Side-chain changes in a minibinder against a bacterial nucleotidyltransferase domain

The target was a bacterial nucleotidyltransferase domain, with the sequence: MKATKYHLISKIQWGDSDMRVGKSKKANATCIRRSEASLDHAIRKIKESGIAPYVSGLYLYGSCARKEQDFNSDVDLLLELSPDFNTKRYRDVVILLKGSVSPSALELPDVDLKVVIGDSWKNNNMLYYKNIKMEGINVWEIH

The starting binder sequence was: MTLEELKMAKKKTGDQIESDKSQLAQISDKKSSAYVETLVNLIRKQEKYSELIAAIEKKEAQQ

Structure prediction before any mutation:
């Protein structure tokens, strides 16, 4: 007796129930403040770097974007650079930046910085990039 | 940070150190960006691991 599985697929029972179970795992205020401090640190380091003029987007994704981070969650960022970015010229800057975006304080989460050139990642069907397109938050706005 | 939080961070950092060591062993071009990035990250994590050990010892001495 298998008939009911297909009727619920478009929306349902299983999918919405699974999503609601996931939604019960909200981050507490302390974890949110700590991840925001790490995010602010990372943004400052990128703005201070020699590659700042080439930034076309910076996307927060993962548990911090969903407000589901726990104490051990990293801050996940995707740095999109302009298509004309010279990767050979700025190789060492990018290498050092990937380390310096994490704050040194033990109580603050590490920052995981992924770098992509241009916007072709938006057409990439890998689950990693699809999740960033769905949940990613552009945090590079200059104010 | 509580003692439990410090111990969890130490385990996570230790697992990341072992993962980075494994990645370095599998990358033959030691001038590649992947190798250099992994090595820099490993050094940073080793420093953090030592700081976590010291913080745990201090916390345990207070109990």

All structures and binding effects described here were computed, and none was measured.

The first variant, S32L with R44E, was predicted to bind far worse than the starting design, the initial baseline. Binder S32 had hydrogen-bonded to target R91 through its backbone, and binder R44 had formed a salt bridge with target D110. Glutamate would face D110 with a like charge, but the variant could not be placed reliably, so its contacts were unknown.

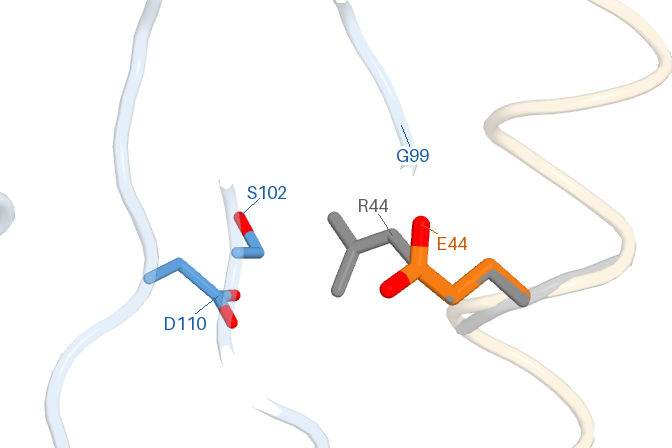
R44E near target G99, S102 and D110, with the variant overlaid on the earlier pose (old side chain gray, new one orange, target residues blue). Throughout, dashed lines are the polar contacts of just the one model drawn; a bond that most other predictions lack is treated as absent in the text.

The model suggested that M8Y with K48F left affinity much lower than before. Binder M8 had only grazed target N72, whereas binder K48 had lain against target L106 and paired with D110. Phenylalanine cannot supply that charge, a possible reason for the loss, although again no dependable pose emerged.

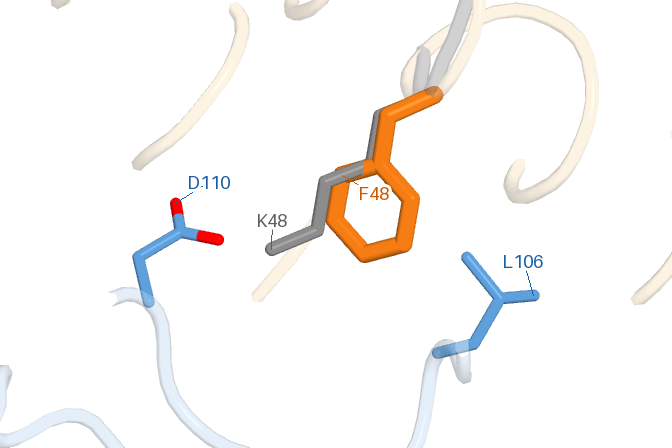
K48F near target L106 and D110, with the variant overlaid on the earlier pose.

R44Y with K48R was a predicted regression from the baseline. The tyrosine touched target S102 and hydrogen-bonded to D110 in place of the salt bridge. The arginine kept the lysine's contacts and added hydrogen bonds to the target backbone at P103 and S104. Further along, binder E37 and V40 found new contacts, but binder S32 and S33 lost their hydrogen bonds to target R91. The additions apparently did not repay the losses.

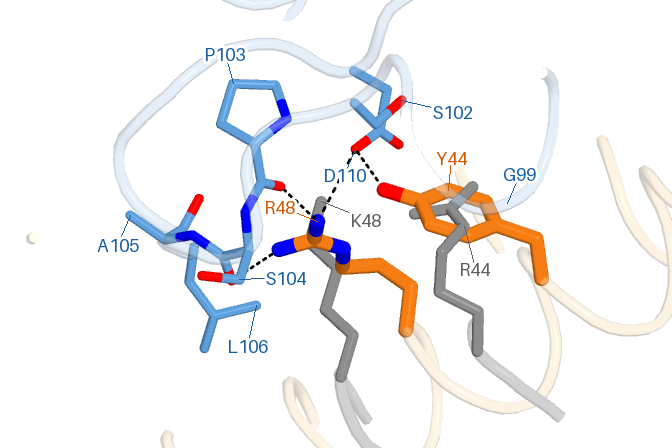
R44Y and K48R beside target S102, P103, S104, L106 and D110.

For S33T with E51D, the prediction was better binding. In the binder's second helix, T33 kept the serine's hydrogen bond to target R91 and also met I95, plausibly through its extra methyl group. The shorter D51 still rested against target L106. The new nonpolar contact offered an explanation, but neither change was tried alone. Both were carried forward as the new baseline.

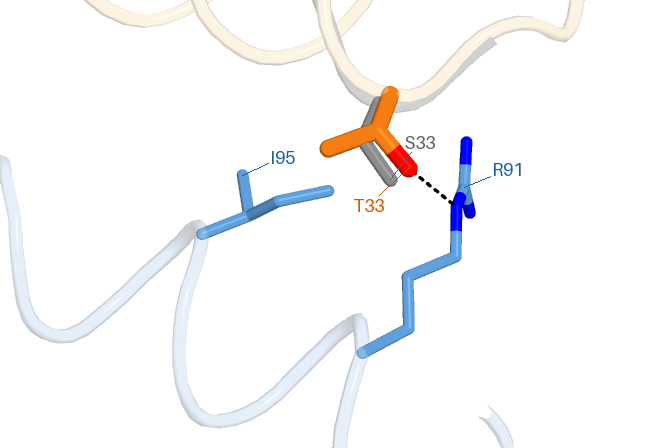
S33T beside target R91 and I95.

According to the model, K12L with Q16R lowered affinity sharply. In the binder's first helix, K12 had hydrogen-bonded to the backbone of target N72 and paired with D74; leucine merely touched N72. R16 formed salt bridges with target D74 and D110, which the glutamine had hardly reached, while binder E5 lost a salt bridge to target R34. A new charge at position 16 seemed unable to replace the one at 12.

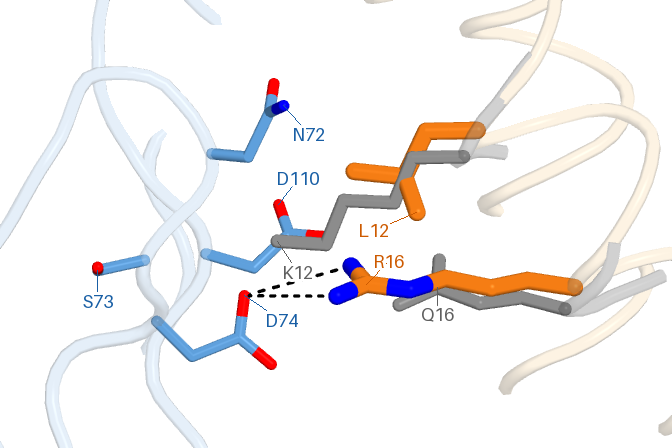
K12L and Q16R beside target N72, S73, D74 and D110.

N41K with R44E marked a large predicted step back from the baseline. Binder position 41 stayed marginal, brushing target K98 instead of G99. E44 lay against target G99 with no bridge to D110, and the pairing of binder E5 with target R34 disappeared. Reversing a charge beside an acidic target residue was the likeliest cause.

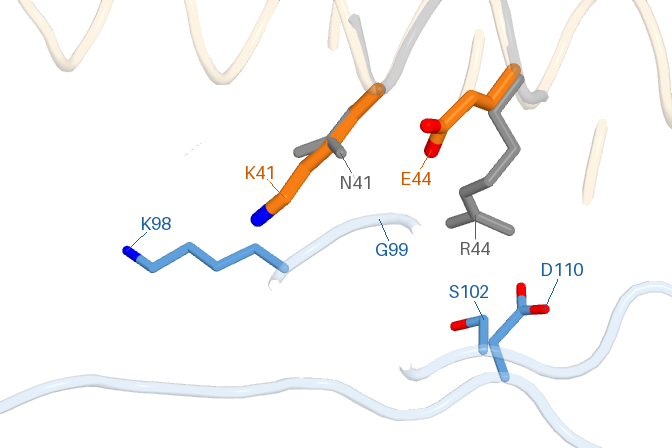
N41K and R44E beside target K98, G99, S102 and D110.

For Q16K with V36L, the computed verdict was better binding. Binder K16 made salt bridges with target D74 and D110, this time with K12 still present, and the larger L36 maintained contact with target I95. Binder R44 gained contact with target S102, while binder S32 lost its backbone bond to target R91. Better charge pairing, a better nonpolar fit, or both could have been responsible. The two changes joined S33T and E51D in the baseline.

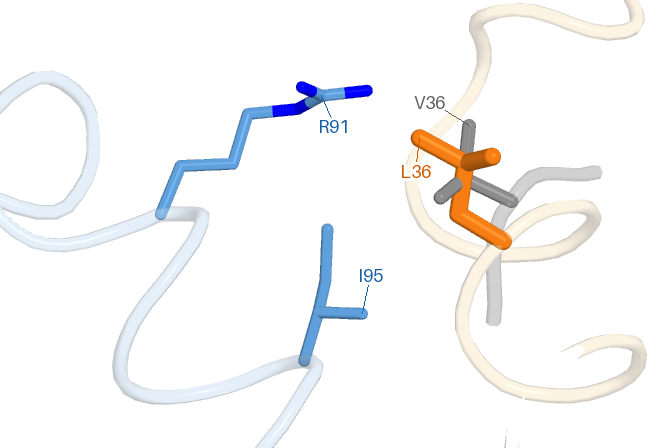
V36L beside target R91 and I95.

The model put affinity far lower after L36A with E37Q. Binder A36 still touched target I95, though alanine offers much less nonpolar surface. Binder Q37 remained against target I95 and K98, but a neutral hydrogen bond replaced the salt bridge to K98. Either change could have loosened the hold on this target helix.

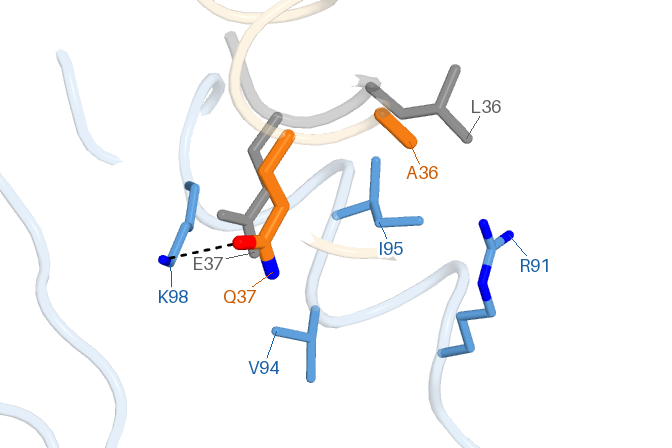
L36A and E37Q beside target R91, V94, I95 and K98.

D15N with R44V fell well below the baseline in predicted binding. Binder position 15 had no lasting contact with the target before or after. The short, uncharged V44 gave up target S102 and D110 and only skimmed G99, and binder A9 lost contact with target F71. The contacts pointed to the missing arginine as the main cost.

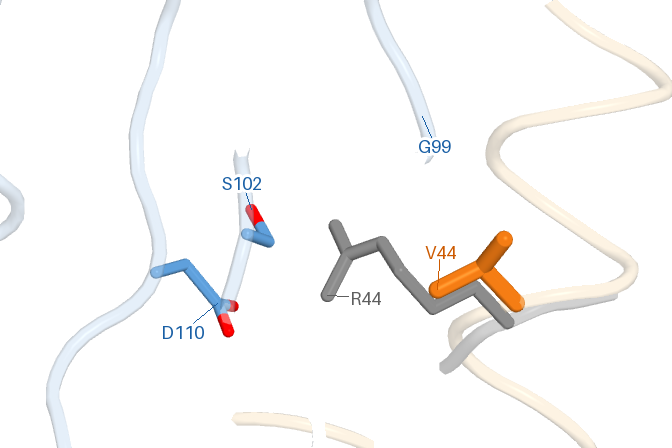
R44V beside target G99, S102 and D110.

For K31R with R44H, the call was much weaker predicted binding. Position 31, in the loop between the binder's helices, kept its backbone hydrogen bond to target R91. H44 touched target S102 and hydrogen-bonded to D110, but the salt bridges to D110 from binder positions 44 and 16 were gone. Histidine is mostly neutral and, like tyrosine, appeared a poor substitute for a full positive charge.

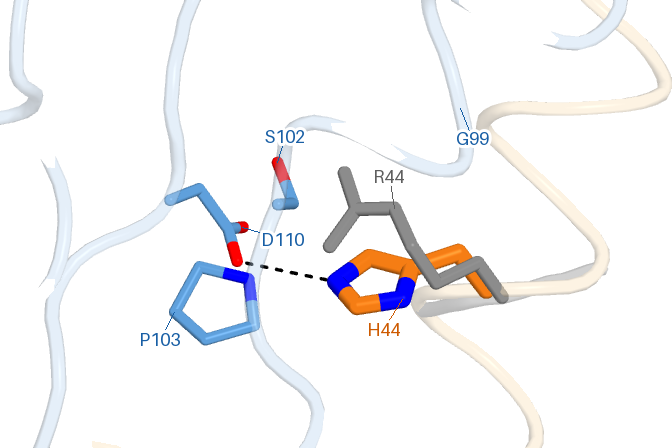
R44H beside target G99, S102, P103 and D110.

The model suggested that Q26G with K31G left affinity about where it was. Binder position 26 made no persistent target contact in either form, and G31 preserved the hydrogen bond to target R91. That bond uses the binder backbone, which probably explains why the side chain was dispensable. The baseline was retained.

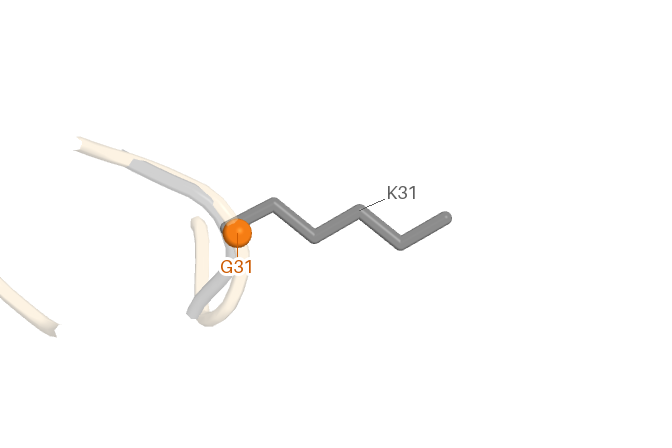
K31G, with no target residue close enough to be drawn.

K31G with R44V was a computed decline from the baseline. Binder G31 again held its backbone bond to target R91, while V44 had no stable target contact, forfeiting S102 and D110. Because K31G had been tolerated in the preceding variant, the loss most likely came from position 44.

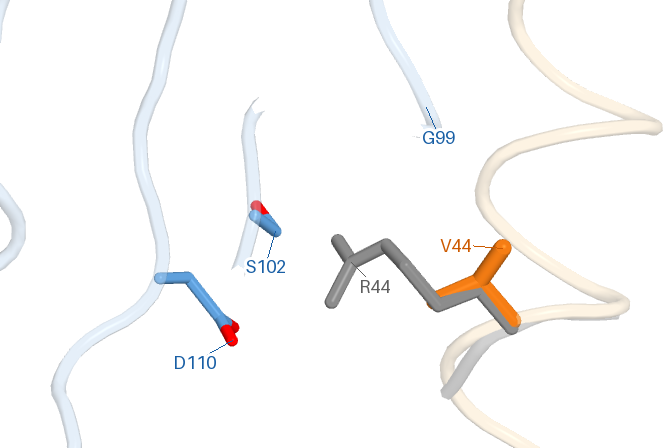
R44V near target G99, S102 and D110.

For M1R with A9L, the prediction was far worse binding. The binder's N-terminal methionine had nestled against target F71, L106 and E107. Arginine touched E107 and hydrogen-bonded to its backbone, but left the two hydrophobic residues and brought a positive charge close to target R34. Binder L9 touched target F71 as alanine had. Lost nonpolar contact and repulsion were plausible causes, though a cost from the bulkier leucine could not be excluded.

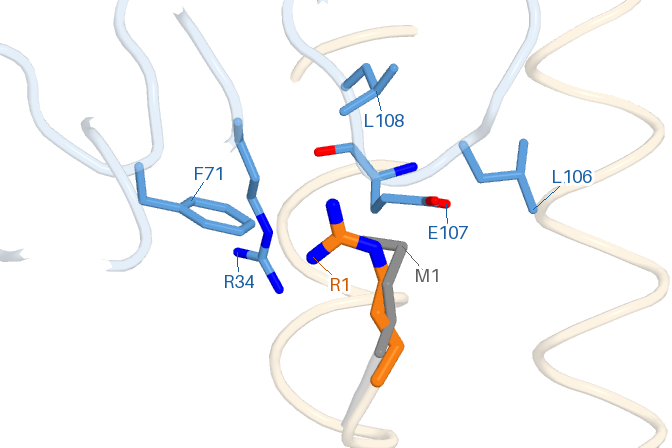
M1R beside target R34, F71, L106, E107 and L108.

In the model, L36I with D51Q left affinity lower than before. Binder I36 still met target I95 and binder Q51 still met target L106, while binder R44 shifted its contact from target S102 to G99. These small differences did not clearly explain the result.

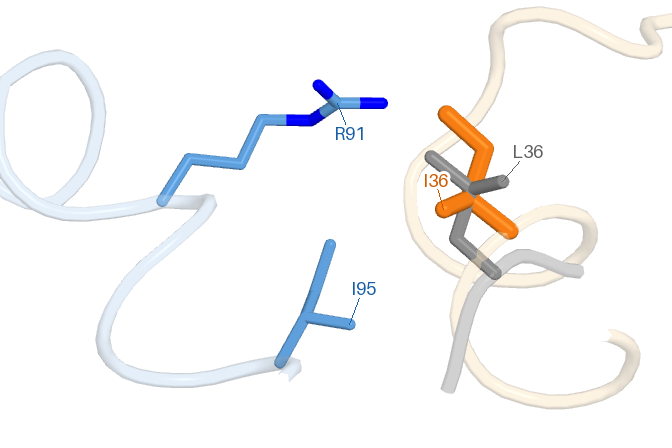
L36I beside target R91 and I95.

M1H with E5D was a large predicted regression from the baseline. Binder H1 retained target E107 but lost F71 and L106. Binder D5, one methylene shorter than glutamate, still touched target F71 but no longer bridged to R34. Binder M8 also lost contact with target F71. This end of the binder seemed to need both nonpolar surface and side-chain reach.

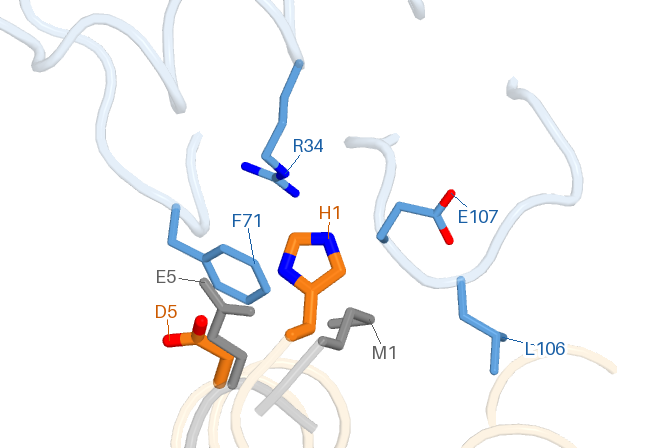
M1H and E5D beside target R34, F71, L106 and E107.

For K12I with K16I, the computed call was much worse binding. Binder I12 touched target N72 without the hydrogen bond or the bridge to D74, and I16 had no sustained target contact. Binder K45 picked up target D110 and binder R44 touched target G99, but binder E5 and A9 lost target R34 and F71, respectively. Hydrophobic residues appeared ill suited to facing the target's aspartates.

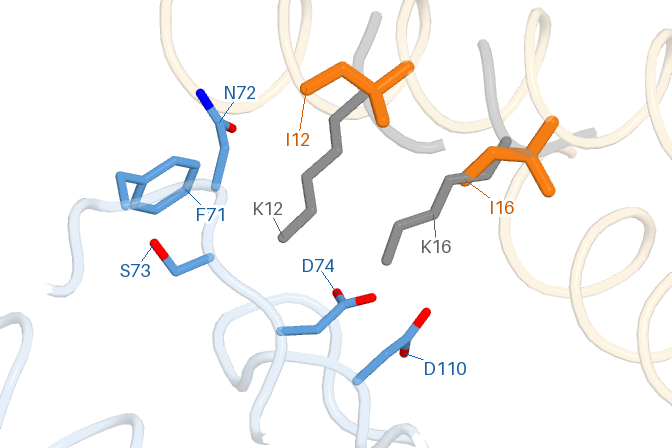
K12I and K16I beside target F71, N72, S73, D74 and D110.

The model indicated that A9E with T33I reduced affinity greatly. Binder E9 left target F71 and placed a negative charge near D110. Binder I33 lay against target R91 and I95 but had no hydroxyl to hydrogen-bond with R91. The links from binder E5 to target R34 and from binder M8 to target F71 were also lost. Both the repulsion and the missing hydrogen bond could have contributed.

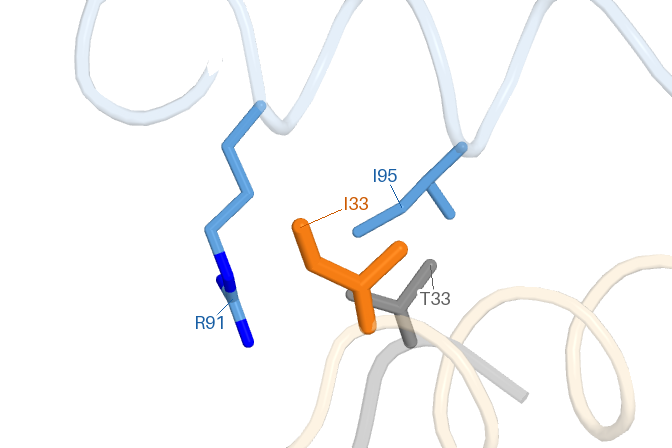
T33I beside target R91 and I95.

E5Q with L52E finished far behind the baseline in predicted binding. Binder Q5 kept contact with target F71 but lost the salt bridge to R34, and the charged E52 scarcely reached target L106, where leucine had rested. The pose shifted: binder M8 and A9 left target F71, binder K12 fitted less closely against target N72, and binder S32 and A34 met target D92. Weakening two neighboring anchors may have let the binder slide.

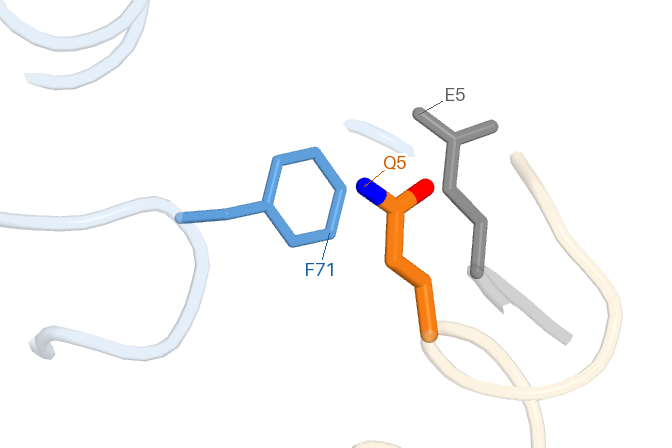
E5Q beside target F71, with the old binder overlaid on the new pose.

The best design overall carried Q16K, S33T, V36L and E51D. It was predicted to bind far better than the starting design, and its interface was modelled with confidence. Its sequence was: MTLEELKMAKKKTGDKIESDKSQLAQISDKKSTAYLETLVNLIRKQEKYSDLIAAIEKKEAQQ

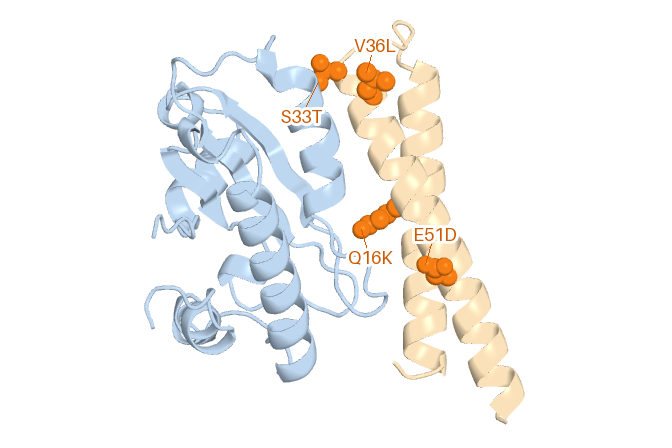
The final complex, with the target pale blue, the binder pale orange and the side chains that differ from the start shown as orange spheres.

Since changes always came in pairs, the preferences at single positions remain inferences. The predictions favored long, positively charged side chains at binder positions 12, 16, 44 and 48, facing target D74 and D110. Every variant that replaced K12 or R44 fared worse, even when position 44 still hydrogen-bonded to D110. They also favored glutamate at binder positions 5 and 37, with the charge and length to pair with target R34 and K98.

Around target F71 and L106, the predictions favored nonpolar contact from binder M1, M8, A9 and L52, with D51 alongside. At target R91 and I95, they favored threonine at binder position 33, offering both a hydroxyl and a methyl group, and leucine at 36. The side chains at binder positions 26 and 31 appeared to matter little. The modelled results argued against acidic residues near target D110, a positive charge near target R34, hydrophobic replacements for the binder's salt-bridging lysines and arginine, and polar or charged replacements for its nonpolar anchors.